What are we trying to hold on to? The target is a DUF2283 domain-containing protein from the DPANN group, a family named for a domain of unknown function. Its sequence reads: MLRKFNFDYDFENDSLFLFDPKSKSKASIELDDFIIDFNSHKEVSGIELLNASSFFKGVDLEGKTIDKQMLKGIQDCKIEITPKSNFIMIKFLLLFKSKKLLTTPVFIPTINEPSPAVAY

Our binder is a nanobody, numbered sequentially along the chain shown, and it begins as: QVQLVESGGGSVQAGGSLRLSCAASGNMSRLAVVGWFRQAPGKEREGVAALAKKDGSTYYADSVKGRFTVSLDNAKNTVYLQMNSLKPEDTALYYCAAIWLTSLGDGYKQKYKQYWGQGTQVTVSA

Folding the sequences together gives this model.
């Protein structure tokens, strides 16, 4: 399912942000360079991808490598989120001038209960 | 330190079968998701299959559904990929990948890391 998120690419830091301004973060998961925020209904409320050019490297439709200059030229960025019982799959859809790129799935573990020390 | 070591690759004729193994070291109680990726020469790496340890839920790429099965043997700390009805298009370097919980963080933040094996070659001849 494609979700509408606001997005921003920070060229200086090579960071891609997707966020829903109407959703409040309750919890987060860090997976390598991904920081995924979830609201109180365990729905994704935001995604931060650090070192974004490294993640998209080799995800290229015609032999061209995605780099920071190409990411600077993104016209739109959408995500497809597919929930499973104990993980979610996220695919990025990058829209450039005349082509689009859909990435292979990223698997994100589902937010579990906090540690017992936090659960009070 | 988590290490993943793949084995079971090789050459096979179309229609044949192979079983890939991925031996994992580390604390299995912190293992969250295991999976298999593949990359053919000149192509992007693609996700093939994944399995969540907690309840055994799975994902399969459309190109392999009904032919490939991912499984986890907790007693042997080994992830398997059973590949049946192999096609020349399945020729690739296959990587085991696993996502491990490294820290529960402070409250509602959990930290994970994804680990990769070195890959095992699968070649399917027509």
């Amino acid at each position: 399912m494609l979700r509408k998120f606001n997005f921003d690419y920070d060229f200086e830091n090579d960071s891609l942000f997707l966020f829903d301004p109407k959703s409040k973060s309750k919890a987060s998961i860090e997976l390598d360079d991904f920081i995924i925020d979830f609201n109180s209904h365990k729905e994704v409320s935001g995604i931060e991808l650090l070192n974004a050019s490294s993640f998209f490297k080799g995800v290229d439709l015609e032999g061209k490598t995605i780099d920071k200059q190409m990411l600077k030229g993104i016209q739109d960025c959408k995500i497809e989120i597919t929930p499973k019982s104990n993980f979610i799959m996220i695919k990025f859809l990058l829209l450039f001038k005349s082509k689009k790129l859909l990435t292979t799935p990223v698997f994100i573990p589902t937010i579990n209960e906090p540690s017992p020390a936090v659960a009070y | 330190q988590v290490q993943l070591v793949e084995s079971g690759g090789g050459s096979v004729q179309a229609g044949g079968s192979l079983r890939l193994s991925c031996a994992a070291s580390g604390n299995m109680s912190r293992l969250a998701v295991v999976g298999w990726f593949r990359q053919a020469p000149g192509k992007e790496r693609e996700g093939v299959a994944a399995l969540a340890k907690k309840d055994g839920s799975t994902y399969y790429a459309d190109s392999v559904k009904g032919r490939f099965t991912v499984s986890l043997d907790n007693a042997k700390n080994t992830v398997y990929l059973q590949m049946n009805s192999l096609k020349p298009e399945d020729t690739a370097l296959y990587y085991c990948a696993a996502i491990w919980l490294t820290s529960l963080g402070d409250g509602y933040k959990q930290k994970y890391k994804q680990y990769w094996g070195q890959g095992t070659q699968v070649t399917v001849s027509a």

One caution applies throughout: nobody has measured this binding in a laboratory, so every structure and every verdict here is a computed prediction.

Where does the nanobody sit? Its modelled site on the target has three kinds of surface. There is a greasy patch, built from L31, F87, M89, F107 and P109. There is a polar corner at S85 and N86. And there is a strand around S28 and E30, whose backbone can pair with the binder's CDR3. At the start, binder residues Y59 and I99 lie on the grease, D55 and S57 hydrogen-bond at the polar corner, and Y108, Q110 and Y112 pair with the strand.

Now the first step. If V33I in CDR1 and G107V in CDR3 were made together, would binding to the target suffer? No, it is predicted to improve, and the pair joins the baseline. Binder V33 only grazes target F87, F107 and P109, while I33 packs steadily on all three. G107 lies loosely near target P114 and V118, and V107 has no steady contact. The likely reason is the extra greasy bulk at 33, though the two substitutions were not tested apart.

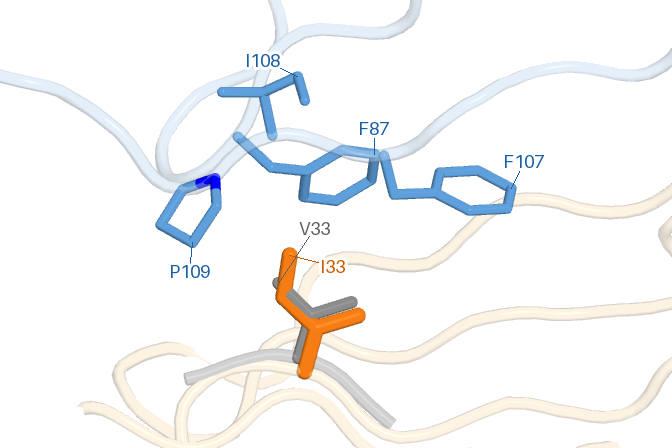
V33I near target residues F87, F107, I108 and P109, with the old side chain gray, the new one orange and the target blue. The close-ups each come from a single predicted structure, whose polar contacts are dashed; the text follows the consensus of the predictions, so the two can differ.

What happens to binding in the variant with L104S and K109R, both in CDR3? It likely stays put, and the baseline is unchanged. Residue 104 has no steady contact with the target before or after. K109 brushes target S28 and E30, and R109 brushes only S28. Presumably little changes because neither side chain does much here, and arginine keeps lysine's positive charge.

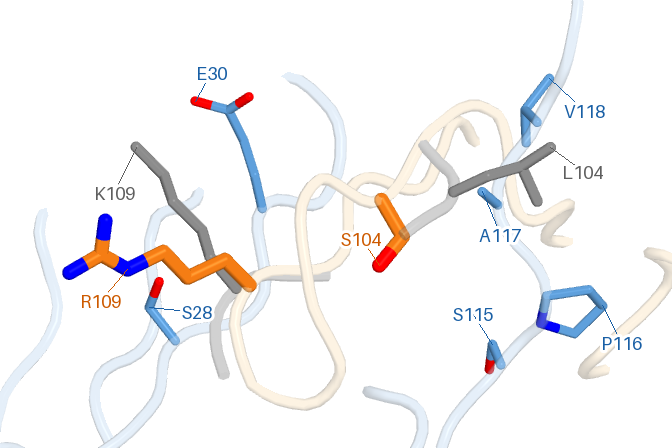
K109R and L104S, with target residues S28, E30, S115, P116, A117 and V118.

Is binding better after Y108W and Y112R, again in CDR3, or not? Not; it is predicted to be worse, and the baseline stays. Yet W108 touches more of the target than Y108 did, adding S28, I29, F38 and V118. R112 still packs on I29, L31 and P109, and gains E30. The losses are elsewhere: D55 leaves N86, S57 loses its hydrogen bond to S85, and Q110 loses its pairing with S28. Perhaps a charged arginine sits poorly among greasy neighbors, but the pair hides which substitution matters.

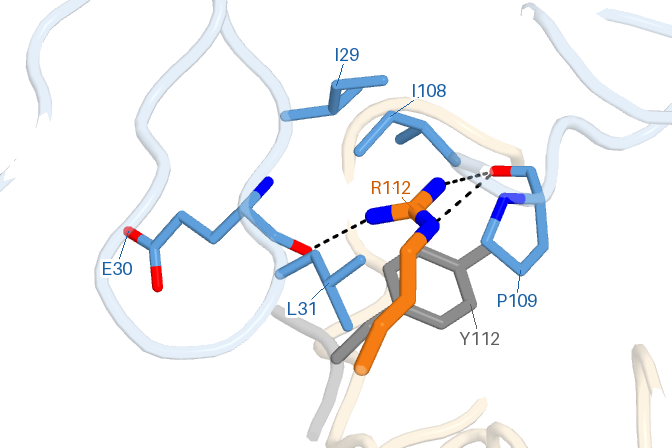
Y112R beside target residues I29, E30, L31, I108 and P109.

Label the variant with K54Y in CDR2 and Q110T in CDR3 as gain, loss or neutral with respect to binding. Loss, by prediction, so the baseline stands. K54 packs on target N86; Y54 keeps that contact and adds E113 and P114. At 110, the backbone pairing with S28 and E30 survives the change. On contacts alone this should look harmless, so they do not explain the result.

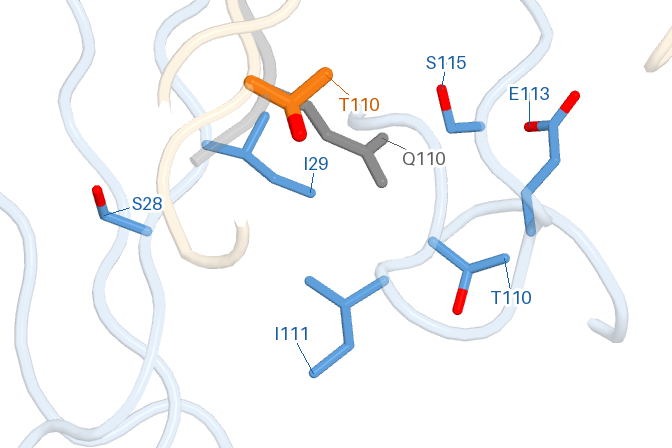
Q110T near target residues S28, I29, T110, I111, E113 and S115.

Does T58N, a single substitution in CDR2, compromise recognition of the target? No, recognition is predicted to improve, and N58 enters the baseline. Here the credit is clear but the mechanism is not. Both T58 and N58 merely graze target K84 and F87. The one gain appears at a distance, where binder Y108 now packs on K26, and that is too little to explain the improvement.

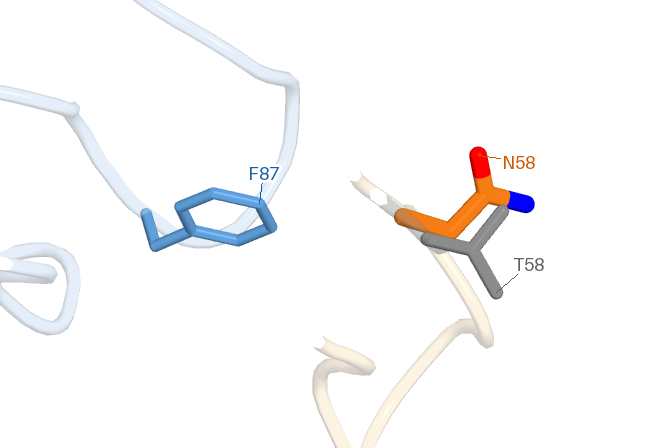
T58N beside target residue F87.

If D55E in CDR2 and I99P in CDR3 were made, would binding suffer? Yes, and by a large margin in the prediction; the baseline is kept. E55 still hydrogen-bonds to S85 but no longer packs on N86. I99 packs on L31, F107 and P109, whereas P99 keeps only P109. A32 also loses its contact with P109. Lost greasy contact at 99 may well be part of the cost, but the longer acid at 55 changed at the same time.

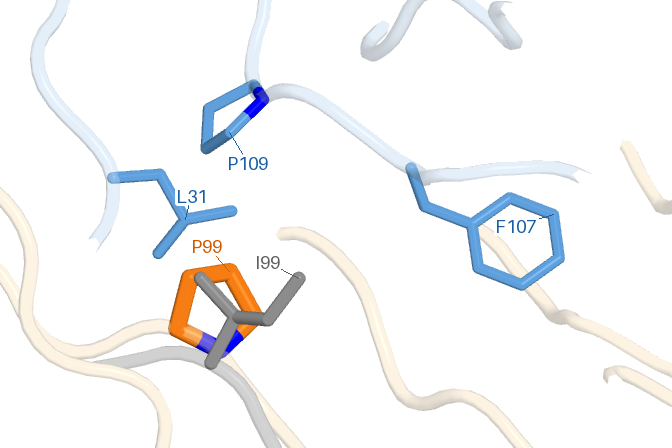
I99P with target residues L31, F107 and P109.

What happens to binding in the variant with Q110R and K111M, neighbors in CDR3? It likely stays put, leaving the baseline as it was. R110 keeps the backbone pairing with S28 and E30, and its side chain adds a hydrogen bond to the backbone of E113 and packing on S115. M111 packs on E30 just as K111 did, while nearby K109 forms a salt bridge with E30. These extra contacts bring no predicted benefit, a reminder that contacts are not a score.

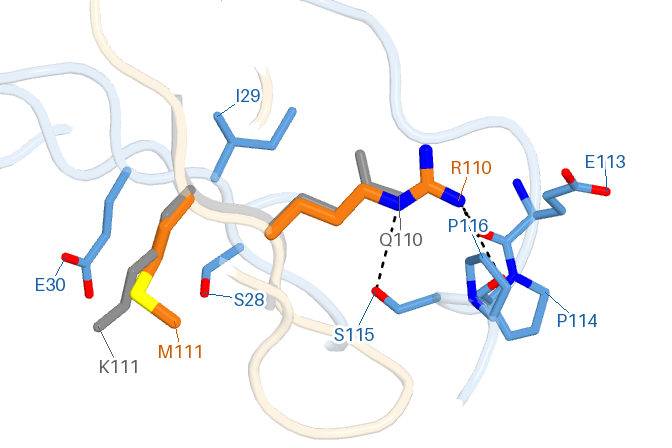
Q110R and K111M near target residues S28, I29, E30, E113, P114, S115 and P116.

Is binding better after I33T in CDR1 and Y108Q in CDR3, or not? Not; it is predicted to be far worse, and the baseline remains. I33 packs on F87, F107 and P109, but T33 only brushes F87 and P109. Q108 keeps the backbone pairing with S28 yet loses the packing on K26 and A27. Both changes swap a larger, greasier side chain for a more polar one, which plausibly costs contact with the target, though the shares cannot be divided.

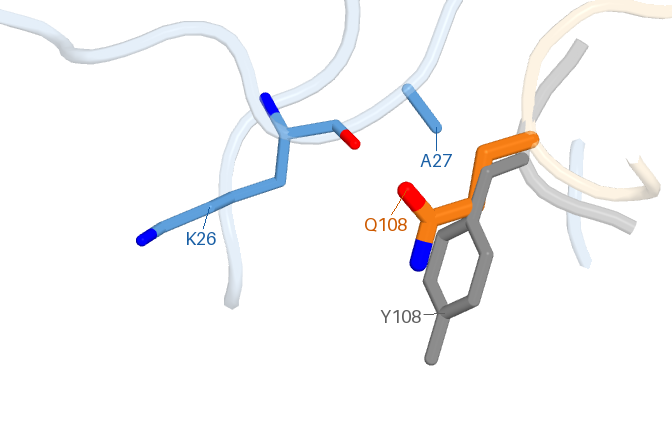
Y108Q beside target residues K26 and A27.

Label the variant with A50P and Y59W, both in CDR2, as gain, loss or neutral. Gain, by prediction, and both substitutions are carried forward. A50 packs on F107, and P50 reaches F87 as well. Y59 packs on M89, P105 and F107; W59 keeps these and adds K84 and F87. There is a price: G47 loses its backbone hydrogen bond to T104, A52 leaves F87 and I99 leaves F107. The larger nonpolar surface probably outweighs those losses, but the pair was not separated.

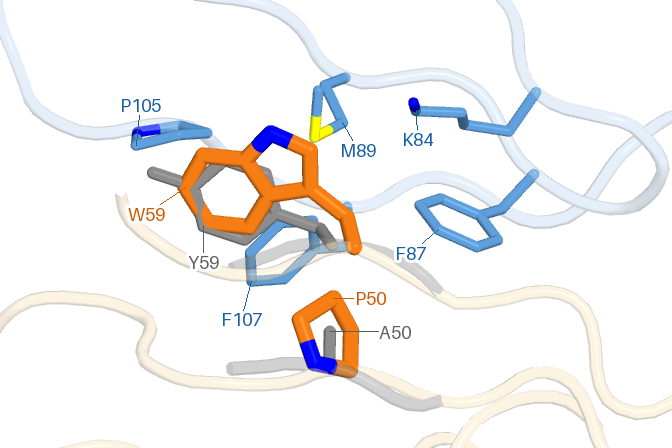
Y59W and A50P with target residues K84, F87, M89, P105 and F107.

Does the pair P50L in CDR2 and Y112M in CDR3 compromise recognition of the target? Yes, recognition is predicted to weaken, so the baseline holds. L50 keeps F107 but loses F87. M112 retains every contact that Y112 had, including the backbone pairing with E30 and D32. Elsewhere, I33 leaves F107, K54 leaves N86 and D55 loses its hydrogen bond to S85. The thinner contact around F87 and F107 may contribute, but the step cannot say which substitution is to blame.

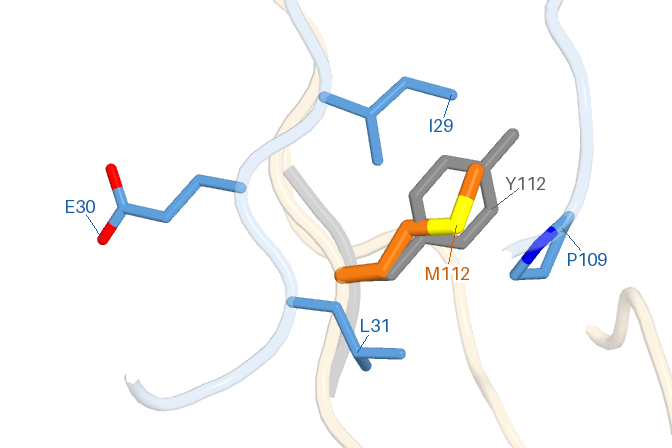
Y112M beside target residues I29, E30, L31 and P109.

If Y108H and Y112R were made in CDR3, would binding suffer? Yes, severely, according to the prediction, and the baseline is untouched. Y108 packs on A27 and pairs with S28, while Y112 packs on I29, L31 and P109 and pairs with E30 and D32. With H108 and R112, the model cannot place the interface reliably, so there are no new contacts to compare. Arginine's charge against a greasy surface is again a reasonable suspicion, not a demonstrated cause.

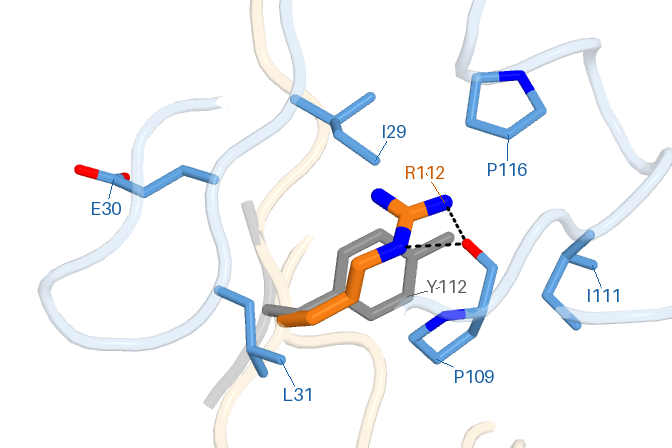
Y112R with target residues I29, E30, L31, P109, I111 and P116.

What happens to binding in the variant with N27Y in CDR1 and D55T in CDR2? It likely goes down, and the baseline stays. Residue 27 has no steady contact with the target in either form. D55 hydrogen-bonds to both S85 and N86, while T55 keeps only the bond to N86. K54 also loses its packing on N86, though A52 gains F87. The loss fits a weaker grip on the polar corner, with the caveat that N27Y came along.

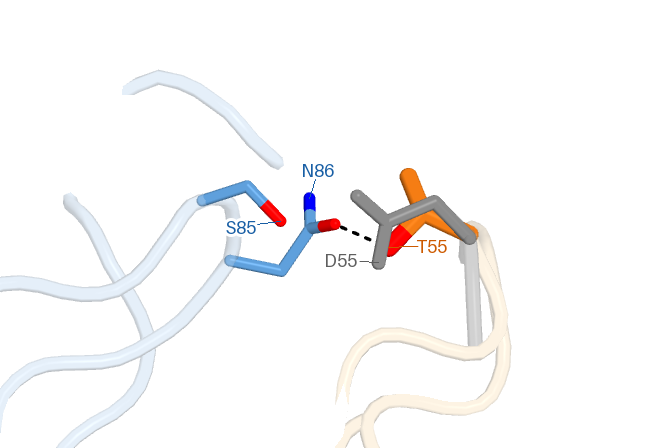
D55T near target residues S85 and N86.

Is binding better after I33Y in CDR1, made alone, or not? Not; it is predicted to be far worse, and I33 remains in the baseline. Y33 gains a hydrogen bond to the backbone of N86 and packs on N86 and P109, but it gives up F87 and F107. Around it, A32 loses P109, P50 loses F87 and W59 loses K84. The new polar bond apparently does not repay the lost greasy contact, and this time no second substitution clouds the reading.

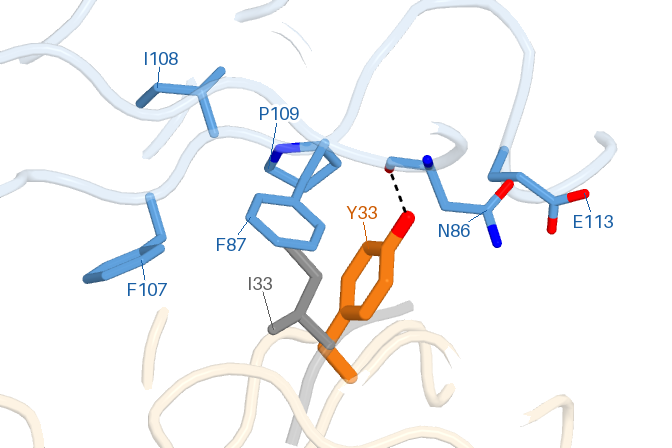
I33Y with target residues N86, F87, F107, I108, P109 and E113.

Label the variant with S29F in CDR1 and K111N in CDR3 as gain, loss or neutral. Loss, and a large one by prediction; the baseline is kept. S29 has no steady contact with the target, and K111 packs on E30. The variant's interface cannot be modelled with confidence, so its contacts explain nothing. Is it tempting to blame the lost positive charge opposite E30? Remember that K111M, which also removes it, was tolerated alongside Q110R.

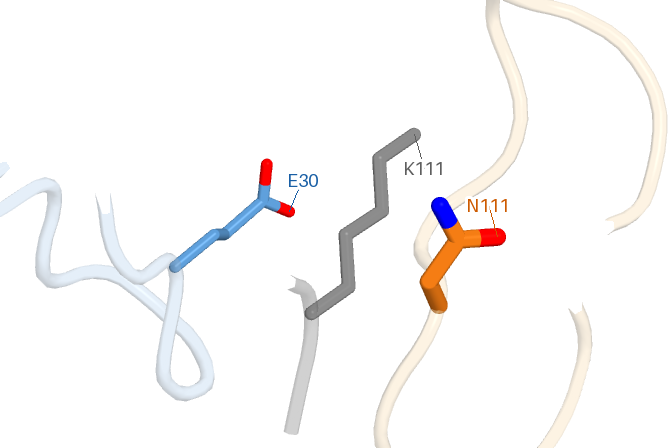
K111N beside target residue E30, with the variant laid onto the earlier design's pose.

Does the pair S57R in CDR2 and Y108W in CDR3 compromise recognition of the target? Yes, recognition is predicted to be worse, and the baseline stands. S57 hydrogen-bonds to the backbone of N86; R57 only grazes S85 and F87. W108 keeps A27 and the pairing with S28, and adds K26. P50 also leaves F87, W59 leaves K84 and E44 leaves V59. A bulky, charged arginine seems a poor stand-in for a small polar serine, but the tryptophan may share the blame.

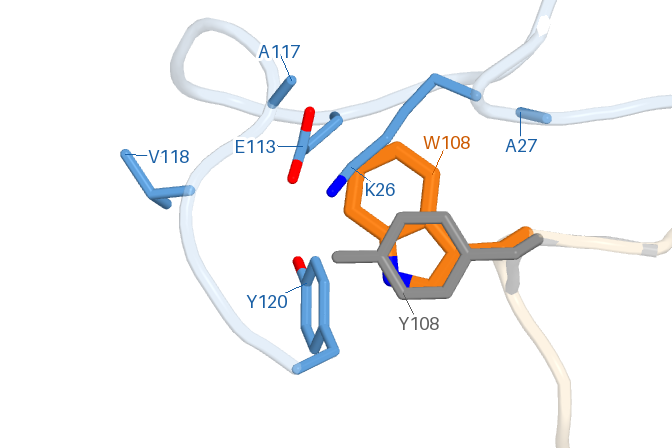
Y108W near target residues K26, A27, E113, A117, V118 and Y120.

Where does that leave us? The overall best is the baseline carrying V33I, G107V, T58N, A50P and Y59W, predicted to bind far better than the starting design: QVQLVESGGGSVQAGGSLRLSCAASGNMSRLAIVGWFRQAPGKEREGVAPLAKKDGSNWYADSVKGRFTVSLDNAKNTVYLQMNSLKPEDTALYYCAAIWLTSLGDVYKQKYKQYWGQGTQVTVSA

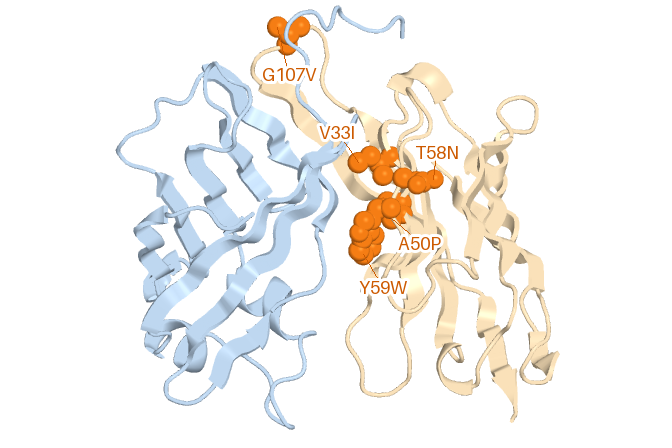
The whole final complex, with the target pale blue, the binder pale orange and the side chains that differ from the start shown as orange spheres.

So what does this target want from a binder, as far as the predictions go? On the greasy patch, they favor isoleucine at 33: threonine came with a large loss in a pair, and tyrosine caused one alone. Proline at 50 and tryptophan at 59 are favored as a pair, and isoleucine at 99 is worth keeping. At the polar corner they favor small or acidic hydrogen-bonding side chains, S57 and D55, since every replacement tried there sat in a losing pair. K54 is best left alone for the same reason, and N58 helps without an obvious contact to explain it.

Along the strand, they favor tyrosine at both 108 and 112. No substitute at either position appeared in a winning variant, though none was tested alone. Positions 104 and 109 look forgiving, and 110 and 111 accept some changes but perhaps not all. What should a designer avoid? Polar replacements at 33, arginine at 57 or 112, and the belief that more contacts must mean stronger binding.